Side-chain changes in a nanobody against a DUF2835 family protein

The starting design was a 126-residue nanobody (VHH) modeled against a DUF2835 family protein from Alteromonadaceae, possibly a single domain of it. All structures and outcomes here were computed, not measured, so every shift in binding is a prediction.

Target sequence: MSQTYFFSLDVSIQECEQLYTGLHHTVTATAHNGLRVQLPSANLRKFIKPNGIKGVFCMIVDSHNKIQSFQQVK

Starting nanobody: QVQLQESGGGLVQAGGSLRLSCAASGNVSSIHRTGWYRQAPGKERELVASIVSDGITYYADSVKGRFTISRDNAKNTVYLQMNSLKPEDTAVYYCAATPKKGGGLYSGARPPDDYWGQGTQVTVSS

The predicted pose of the binder on its target:
């Protein structure tokens, strides 16, 4: 049994430094349904563009909280 | 830093409509997402609808097609238009705002708490 989360990001290029400088290797976002979701910083580093990270993301996790897919959908 | 004030609650007959308002003041540019939650006696608080600063909306299944969330940026106010109200919609309705810090991301320490309003009662009589 898996769960699907959508969340929006509007992270400036300056704010993307948090993906490299934190002592923890994870970040937290609030999904559109209000739940907090945690994911590895490395999953987001792939989406850094000159204007930062901006868009809508879809994350699917399994019943053991393992990320099965992570994609930018807008 | 952000204050939220709900209004528009009241008593209405089943099938009727109400429009709730959540007016934000203070550092309103720091809001990433605003949600309407409700809590009926003996039940857990549940998300009803939300709107993200990018305009994307979410609705709980129990209210889809009947409730509409919208935002007036000039007034810093988020609305919940509630149509076709049922007695099951009776609850205290709260608005909550999720801070924008980190562009919607929080690394390391715990994420900042949402800001909450004090709530407004909606009562739907049969």
């Amino acid at each position: 049994m898996s769960q699907t989360y959508f969340f929006s990001l509007d992270v400036s290029i300056q704010e993307c430094e948090q993906l490299y400088t934190g002592l923890h290797h994870t970040v937290t976002a609030t999904a559109h349904n209000g739940l907090r979701v945690q994911l590895p910083s490395a999953n987001l580093r792939k989406f850094i563009k000159p204007n930062g990270i901006k868009g809508v993301f879809c994350m699917i996790v399994d019943s053991h909280n393992k990320i099965q897919s992570f994609q930018q959908v807008k | 830093q952000v204050q939220l004030q709900e209004s528009g609650g009241g008593l209405v007959q089943a099938g009727g409509s109400l429009r709730l308002s959540c007016a934000a003041s203070g550092n309103v540019s720091s809001i990433h997402r605003t949600g309407w939650y409700r809590q009926a006696p003996g039940k857990e608080r549940e998300l009803v609808a939300s709107i993200v600063s990018d305009g994307i909306t979410y609705y709980a299944d129990s209210v889809k097609g009947r409730f509409t969330i919208s935002r007036d940026n000039a007034k810093n106010t988020v609305y919940l238009q509630m149509n076709s109200l049922k007695p099951e919609d009776t609850a205290v309705y709260y608005c909550a705002a999720t801070p924008k810090k980190g562009g919607g991301l929080y690394s390391g320490a715990r994420p900042p708490d949402d800001y909450w309003g004090q709530g407004t009662q909606v009562t739907v009589s049969s």

Numbering runs sequentially along each chain and follows no antibody scheme.

The nanobody sat with CDR3 along the target's strands. Its Gly103 and Tyr106 made backbone-to-backbone hydrogen bonds with target Asp10 and Thr28, and its Leu105 lay against target Leu9, Val11, Val27 and Leu44. Binder Ser107 hydrogen-bonded to target Gln18, while binder Pro111, Pro112 and Asp114 met target Arg36. CDR2 and framework Leu47 covered the target's His32–Asn33 loop. In CDR1, the binder's own His32 engaged target Ser8, and its Arg33 rested on target Thr30.

Variant 1. Per the model, R33F, Y58G and P112A together probably lowered affinity relative to the starting design. Binder Arg33 had rested on target Thr30, Tyr58 had covered target His32 and Asn33, and the Pro112 backbone had hydrogen-bonded to target Arg36. The variant could not be placed reliably, so its contacts were unknown and no single change could be blamed. The starting design was retained.

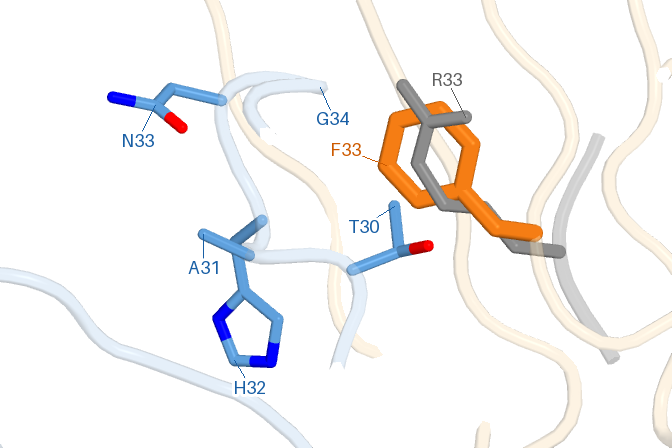
R33F beside target Thr30, Ala31, His32, Asn33 and Gly34, with the old side chain in gray, the new one in orange and the target in blue. Throughout, dashed lines are the polar contacts of just the one model drawn; the discussion ignores those that don't recur across predictions.

Variant 2. The modeled complex suggested that R33Q, versus the starting design, greatly tightened binding. In CDR1, the arginine's contact with target Thr30 gave way to a hydrogen bond from glutamine to the backbone of target Ala31. Binder Val52 now met target His32 and binder Thr98 met target Thr30, although binder Pro111 left target Arg36. A shorter, neutral amide may have suited this strand by satisfying a backbone group and letting its neighbors settle closer. R33Q was carried forward.

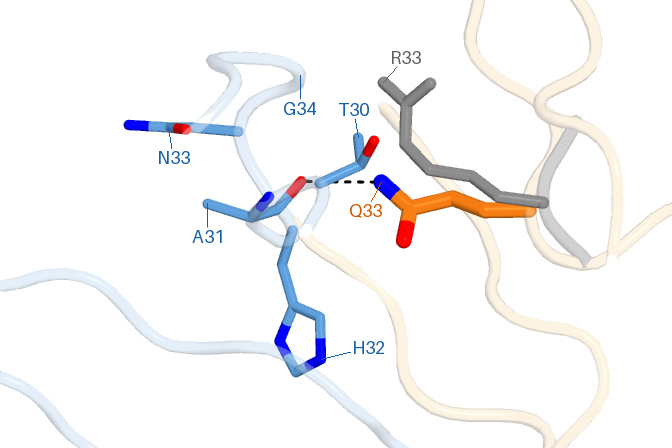
R33Q with target Thr30, Ala31, His32, Asn33 and Gly34.

Variant 3. The D114N variant looked, in the model, like neither a better nor a worse binder than the best design so far. The salt bridge from this CDR3 position to target Arg36 became a hydrogen bond. A neutral polar partner apparently served the arginine about as well as a charged one. The change was not kept.

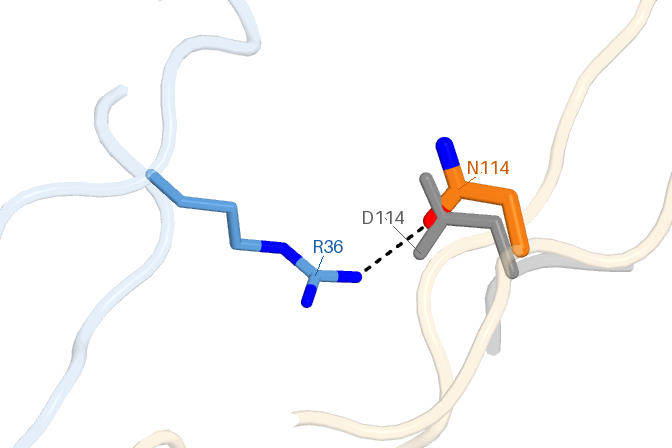
D114N with target Arg36.

Variant 4. L105N appeared to impair predicted binding severely. Leucine had reached target Leu9, Val11, Val27 and Leu44, whereas asparagine reached only Leu9. Binder Tyr106 gained contacts with target Gln18, Leu19 and Val27, but the hydrogen bonds to target Asp10 and Gln18 were lost, as was the contact with target Thr30. A polar amide probably fitted this hydrophobic patch poorly and unsettled the surrounding CDR3. Leu105 stayed.

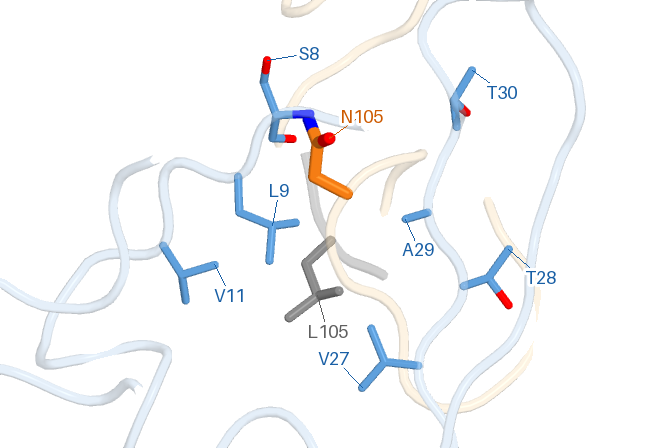
L105N with target Ser8, Leu9, Val11, Val27, Thr28, Ala29 and Thr30.

Variant 5. Computed binding for Y58H was essentially unaltered. Histidine in this CDR2 position lay against target His32 and Asn33, just as tyrosine had. The smaller ring seemed able to supply a similar flat surface for the target loop. Tyr58 stayed.

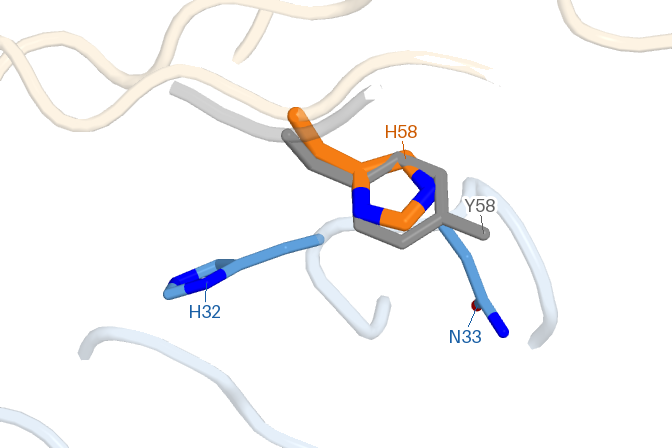
Y58H with target His32 and Asn33.

Variant 6. With I56L, G104I and L105T combined, the binder was predicted to fall far short of the best design so far. Binder Ile56 had contacted target His32 and Val56, Gly104 had grazed target Leu9 and Thr28 through Thr30, and Leu105 had occupied the hydrophobic patch. No dependable pose emerged. Crowding at 104 and a smaller, more polar residue at 105 were both plausible causes, but the changes could not be separated. All were dropped.

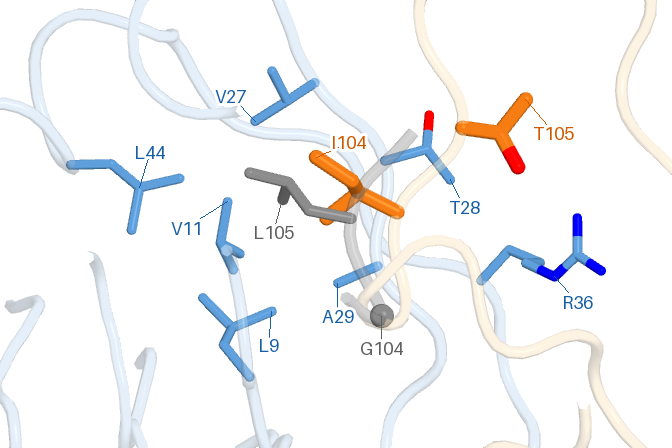
L105T and G104I laid onto the earlier design's pose, with target Leu9, Val11, Val27, Thr28, Ala29, Arg36 and Leu44.

Variant 7. According to the model, H32L, Q33T and Y106H together probably lowered affinity sharply. The original binder residues had hydrogen-bonded to the target backbone at Ser8, Ala31 and Thr28, respectively. The first two bonds used side chains, which leucine could not imitate and the shorter threonine might not match. With the variant's placement uncertain, that explanation remained a guess. None was kept.

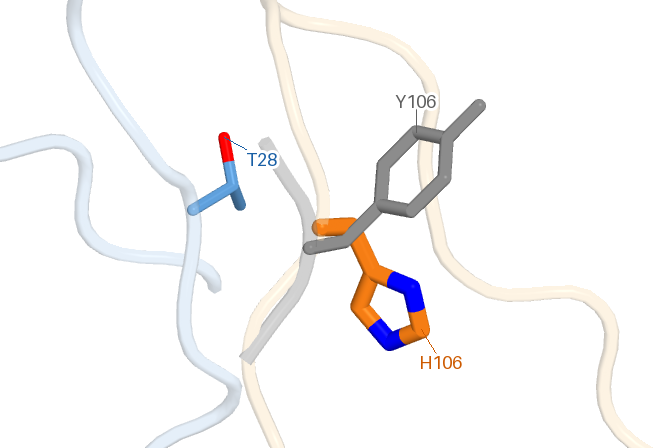
Y106H with target Thr28.

Variant 8. The modeled complex suggested that G102L left binding about where it was. Glycine in CDR3 had only brushed target Val11 and Glu15. Leucine lay against Glu15 and Gln18 on the target helix, but binder Ser107 lost its hydrogen bond to Gln18. The gain and the loss may have canceled. Gly102 stayed.

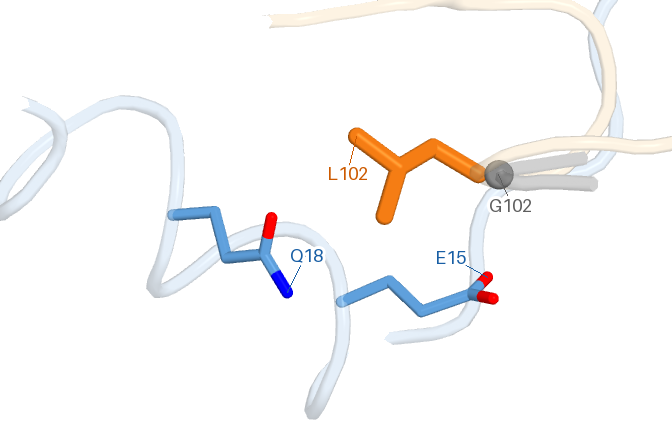
G102L with target Glu15 and Gln18.

Variant 9. The variant carrying Y106P, S107K and D113M looked like a far worse binder in the prediction. In CDR3, the Tyr106 backbone had paired with target Thr28, Ser107 had bonded to target Gln18, and Asp113 had scarcely reached target Arg36. The model found no trustworthy arrangement. Proline lacks a backbone NH and could have broken the pairing, though it was not tested alone. All three changes were discarded.

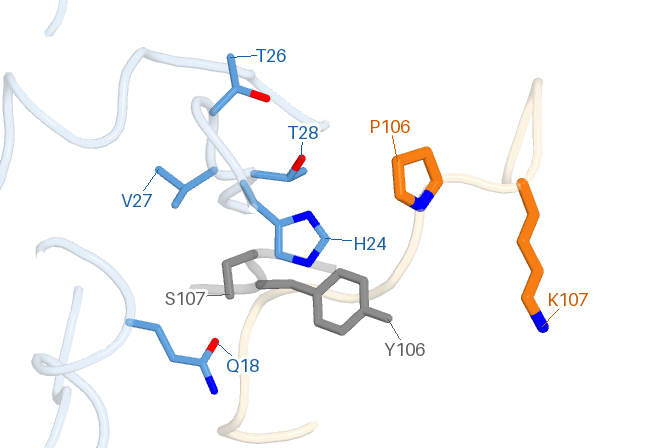
Y106P and S107K laid onto the earlier design's pose, with target Gln18, His24, Thr26, Val27 and Thr28.

Variant 10. I56V appeared to have no real effect on predicted binding. One carbon shorter, this CDR2 side chain kept its contact with target His32 and lost the one with target Val56. That second contact therefore seemed to contribute little. The change was not kept.

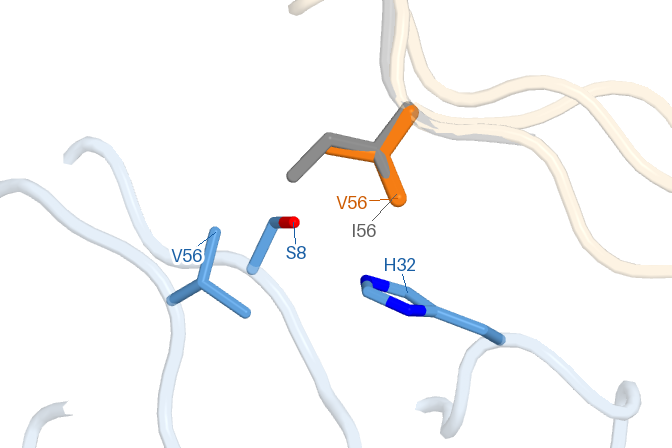
I56V with target Ser8, His32 and Val56.

Variant 11. Computed binding for Q33I was weaker. Isoleucine rested on target Thr30 but could not make the glutamine's hydrogen bond to target Ala31, and binder Pro111 returned to target Arg36. This resembled the starting arrangement with arginine and supported the inference that the backbone bond was worth more than contact with Thr30. Gln33 stayed.

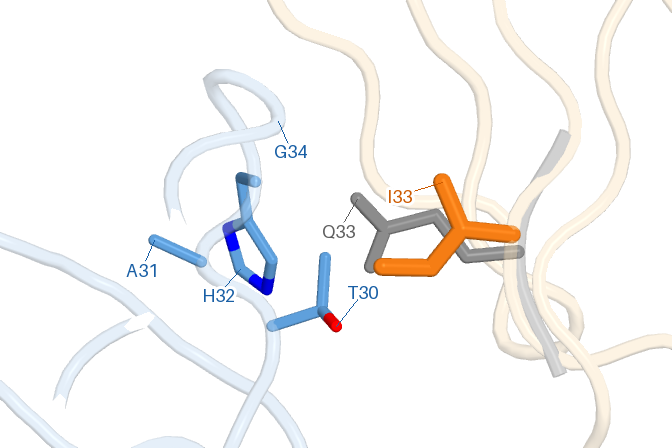
Q33I with target Thr30, Ala31, His32 and Gly34.

Variant 12. With L105M, the binder was predicted to perform like the best design so far. Methionine kept target Val11, Val27 and Leu44, gave up Leu9, and reached Gln18 and Leu19. Binder Pro111 also regained target Arg36. Taken with the asparagine result, this suggested that the patch needed a sizable nonpolar side chain but tolerated different shapes. Leu105 stayed.

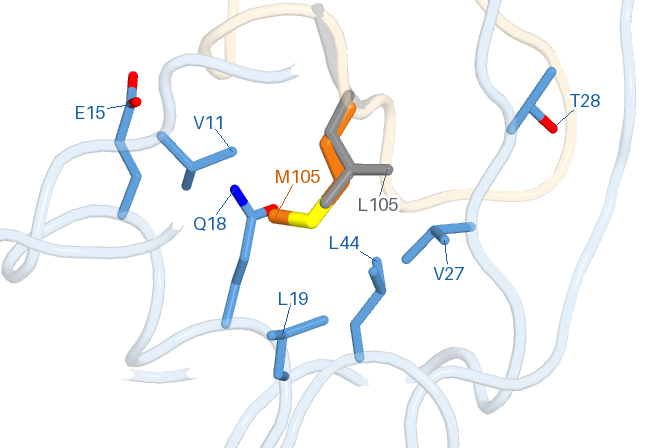
L105M with target Val11, Glu15, Gln18, Leu19, Val27, Thr28 and Leu44.

Variant 13. Per the model, Y58G alone probably lowered affinity a great deal. It removed the ring that had covered target His32 and Asn33, and no reliable pose remained. Since histidine had been tolerated, the likely need was for a side chain covering this loop, although glycine may also have loosened CDR2. The change could have contributed to the result of variant 1. Tyr58 stayed.

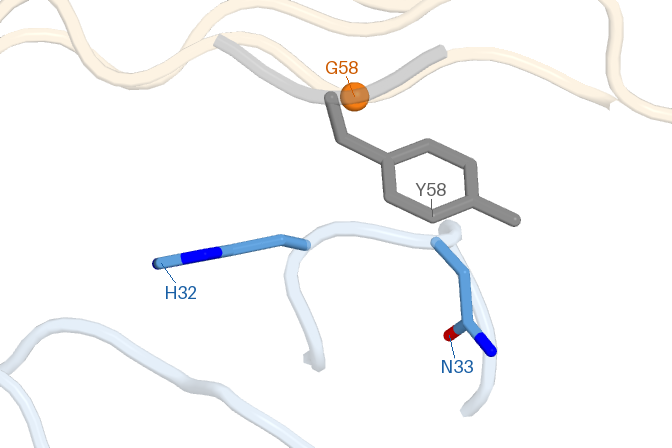
Y58G with target His32 and Asn33.

Variant 14. The modeled complex suggested that I56V, G102A and S107Y together tightened binding. Binder Val56 kept only target His32, and binder Ala102 gained a firmer contact with target Glu15. Tyr107 traded serine's bond to target Gln18 for one to the Glu15 backbone, and its ring lay against target Gln18, His24 and Val27. Binder Tyr106 also reached target Ala29. The tyrosine at 107 was a plausible contributor, and I56V had been neutral alone, but neither CDR3 change was isolated. All three were carried forward.

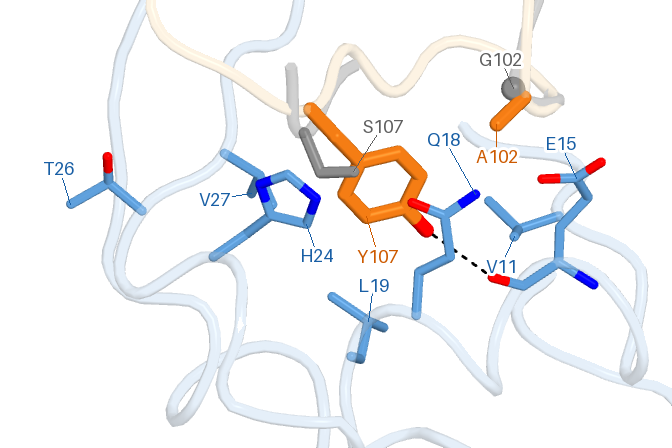
S107Y and G102A with target Val11, Glu15, Gln18, Leu19, His24, Thr26 and Val27.

Variant 15. The H32L variant was modeled as a much worse binder than the best design so far. The CDR1 histidine had hydrogen-bonded to the backbone of target Ser8, whereas leucine only skimmed that residue. Binder Pro111 also lost target Thr28. The strand's backbone probably needed a polar partner, which leucine could not provide. Binder His32 stayed.

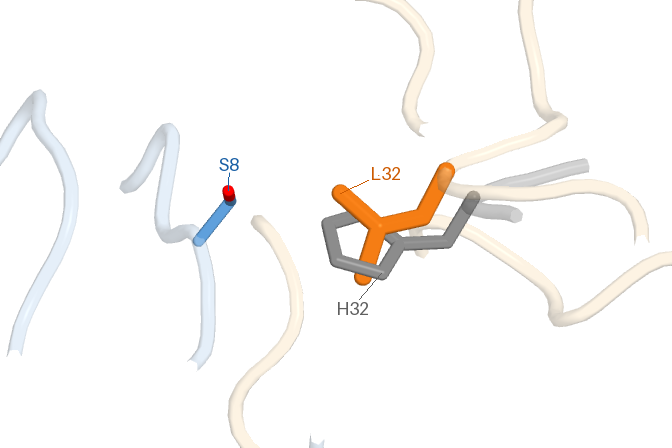
H32L with target Ser8.

Variant 16. A102L, G104S and D114F together appeared to impair predicted binding heavily. Binder Leu102 still met target Glu15, Ser104 bonded to the target Asp10 backbone, and the Gly103 backbone gained a bond to target Glu15. Phe114 lay against target Arg36 in place of the salt bridge, and binder Tyr106 left target Ala29. The contacts did not clearly account for so large a drop. Leaving Arg36 without a polar side-chain partner or straining the loop at 104 may have mattered. None was kept.

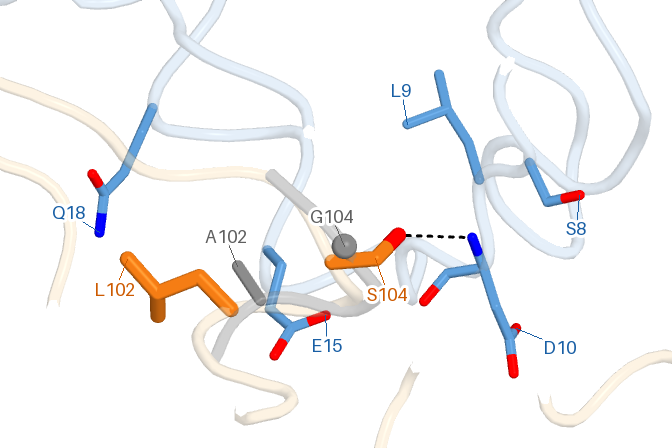
G104S and A102L with target Ser8, Leu9, Asp10, Glu15 and Gln18.

Variant 17. Computed binding for D114N, now made on variant 14, was tighter. As in variant 3, the salt bridge to target Arg36 became a hydrogen bond, so the contacts did not explain the different outcome. The effect may have depended on the changes adopted in between. D114N was carried forward.

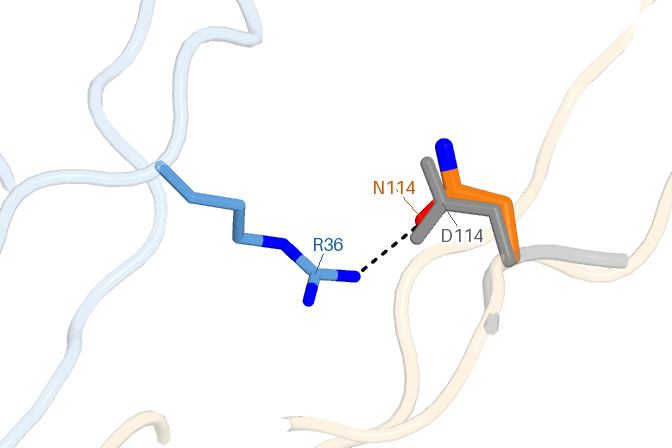
D114N with target Arg36.

Variant 17 was the best design overall, carrying R33Q, I56V, G102A, S107Y and D114N. It had a confidently modeled interface and was predicted to bind far better than the starting design.

Final nanobody: QVQLQESGGGLVQAGGSLRLSCAASGNVSSIHQTGWYRQAPGKERELVASIVSDGVTYYADSVKGRFTISRDNAKNTVYLQMNSLKPEDTAVYYCAATPKKAGGLYYGARPPDNYWGQGTQVTVSS

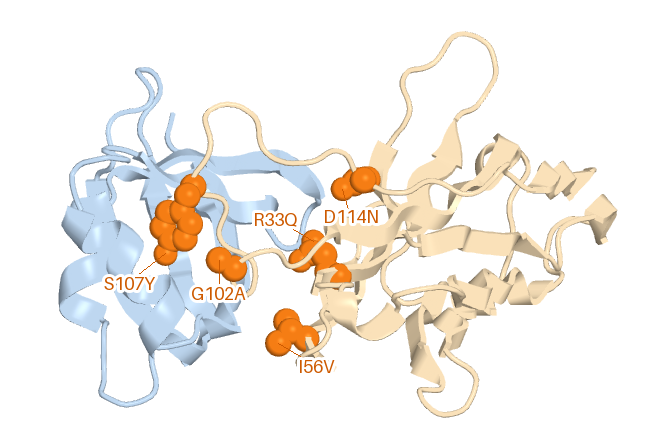
The whole final complex, with the target in pale blue, the binder in pale orange and the side chains that differ from the start as orange spheres.

For this target, the predictions favored a sizable nonpolar residue, leucine or methionine, at binder position 105, set against target Val11, Val27 and Leu44 and flanked by backbone bonds to target Asp10 and Thr28. They favored CDR1 side chains that hydrogen-bond to the target backbone, with His32 reaching Ser8 and Gln33 reaching Ala31. A tyrosine or histidine ring at binder 58 suited the target's His32–Asn33 loop. Binder Tyr107 and Ala102 against the target helix were favored as part of a combination, and target Arg36 suited a polar residue at binder 114, with asparagine matching or exceeding aspartate. Binder 56 accepted isoleucine or valine. The predictions argued against asparagine at 105, glycine at 58, and aliphatic replacements for the CDR1 hydrogen-bonding residues. Replacing Gly104, or placing proline at 106 or phenylalanine at 114, also looked risky, though these were seen only alongside other changes.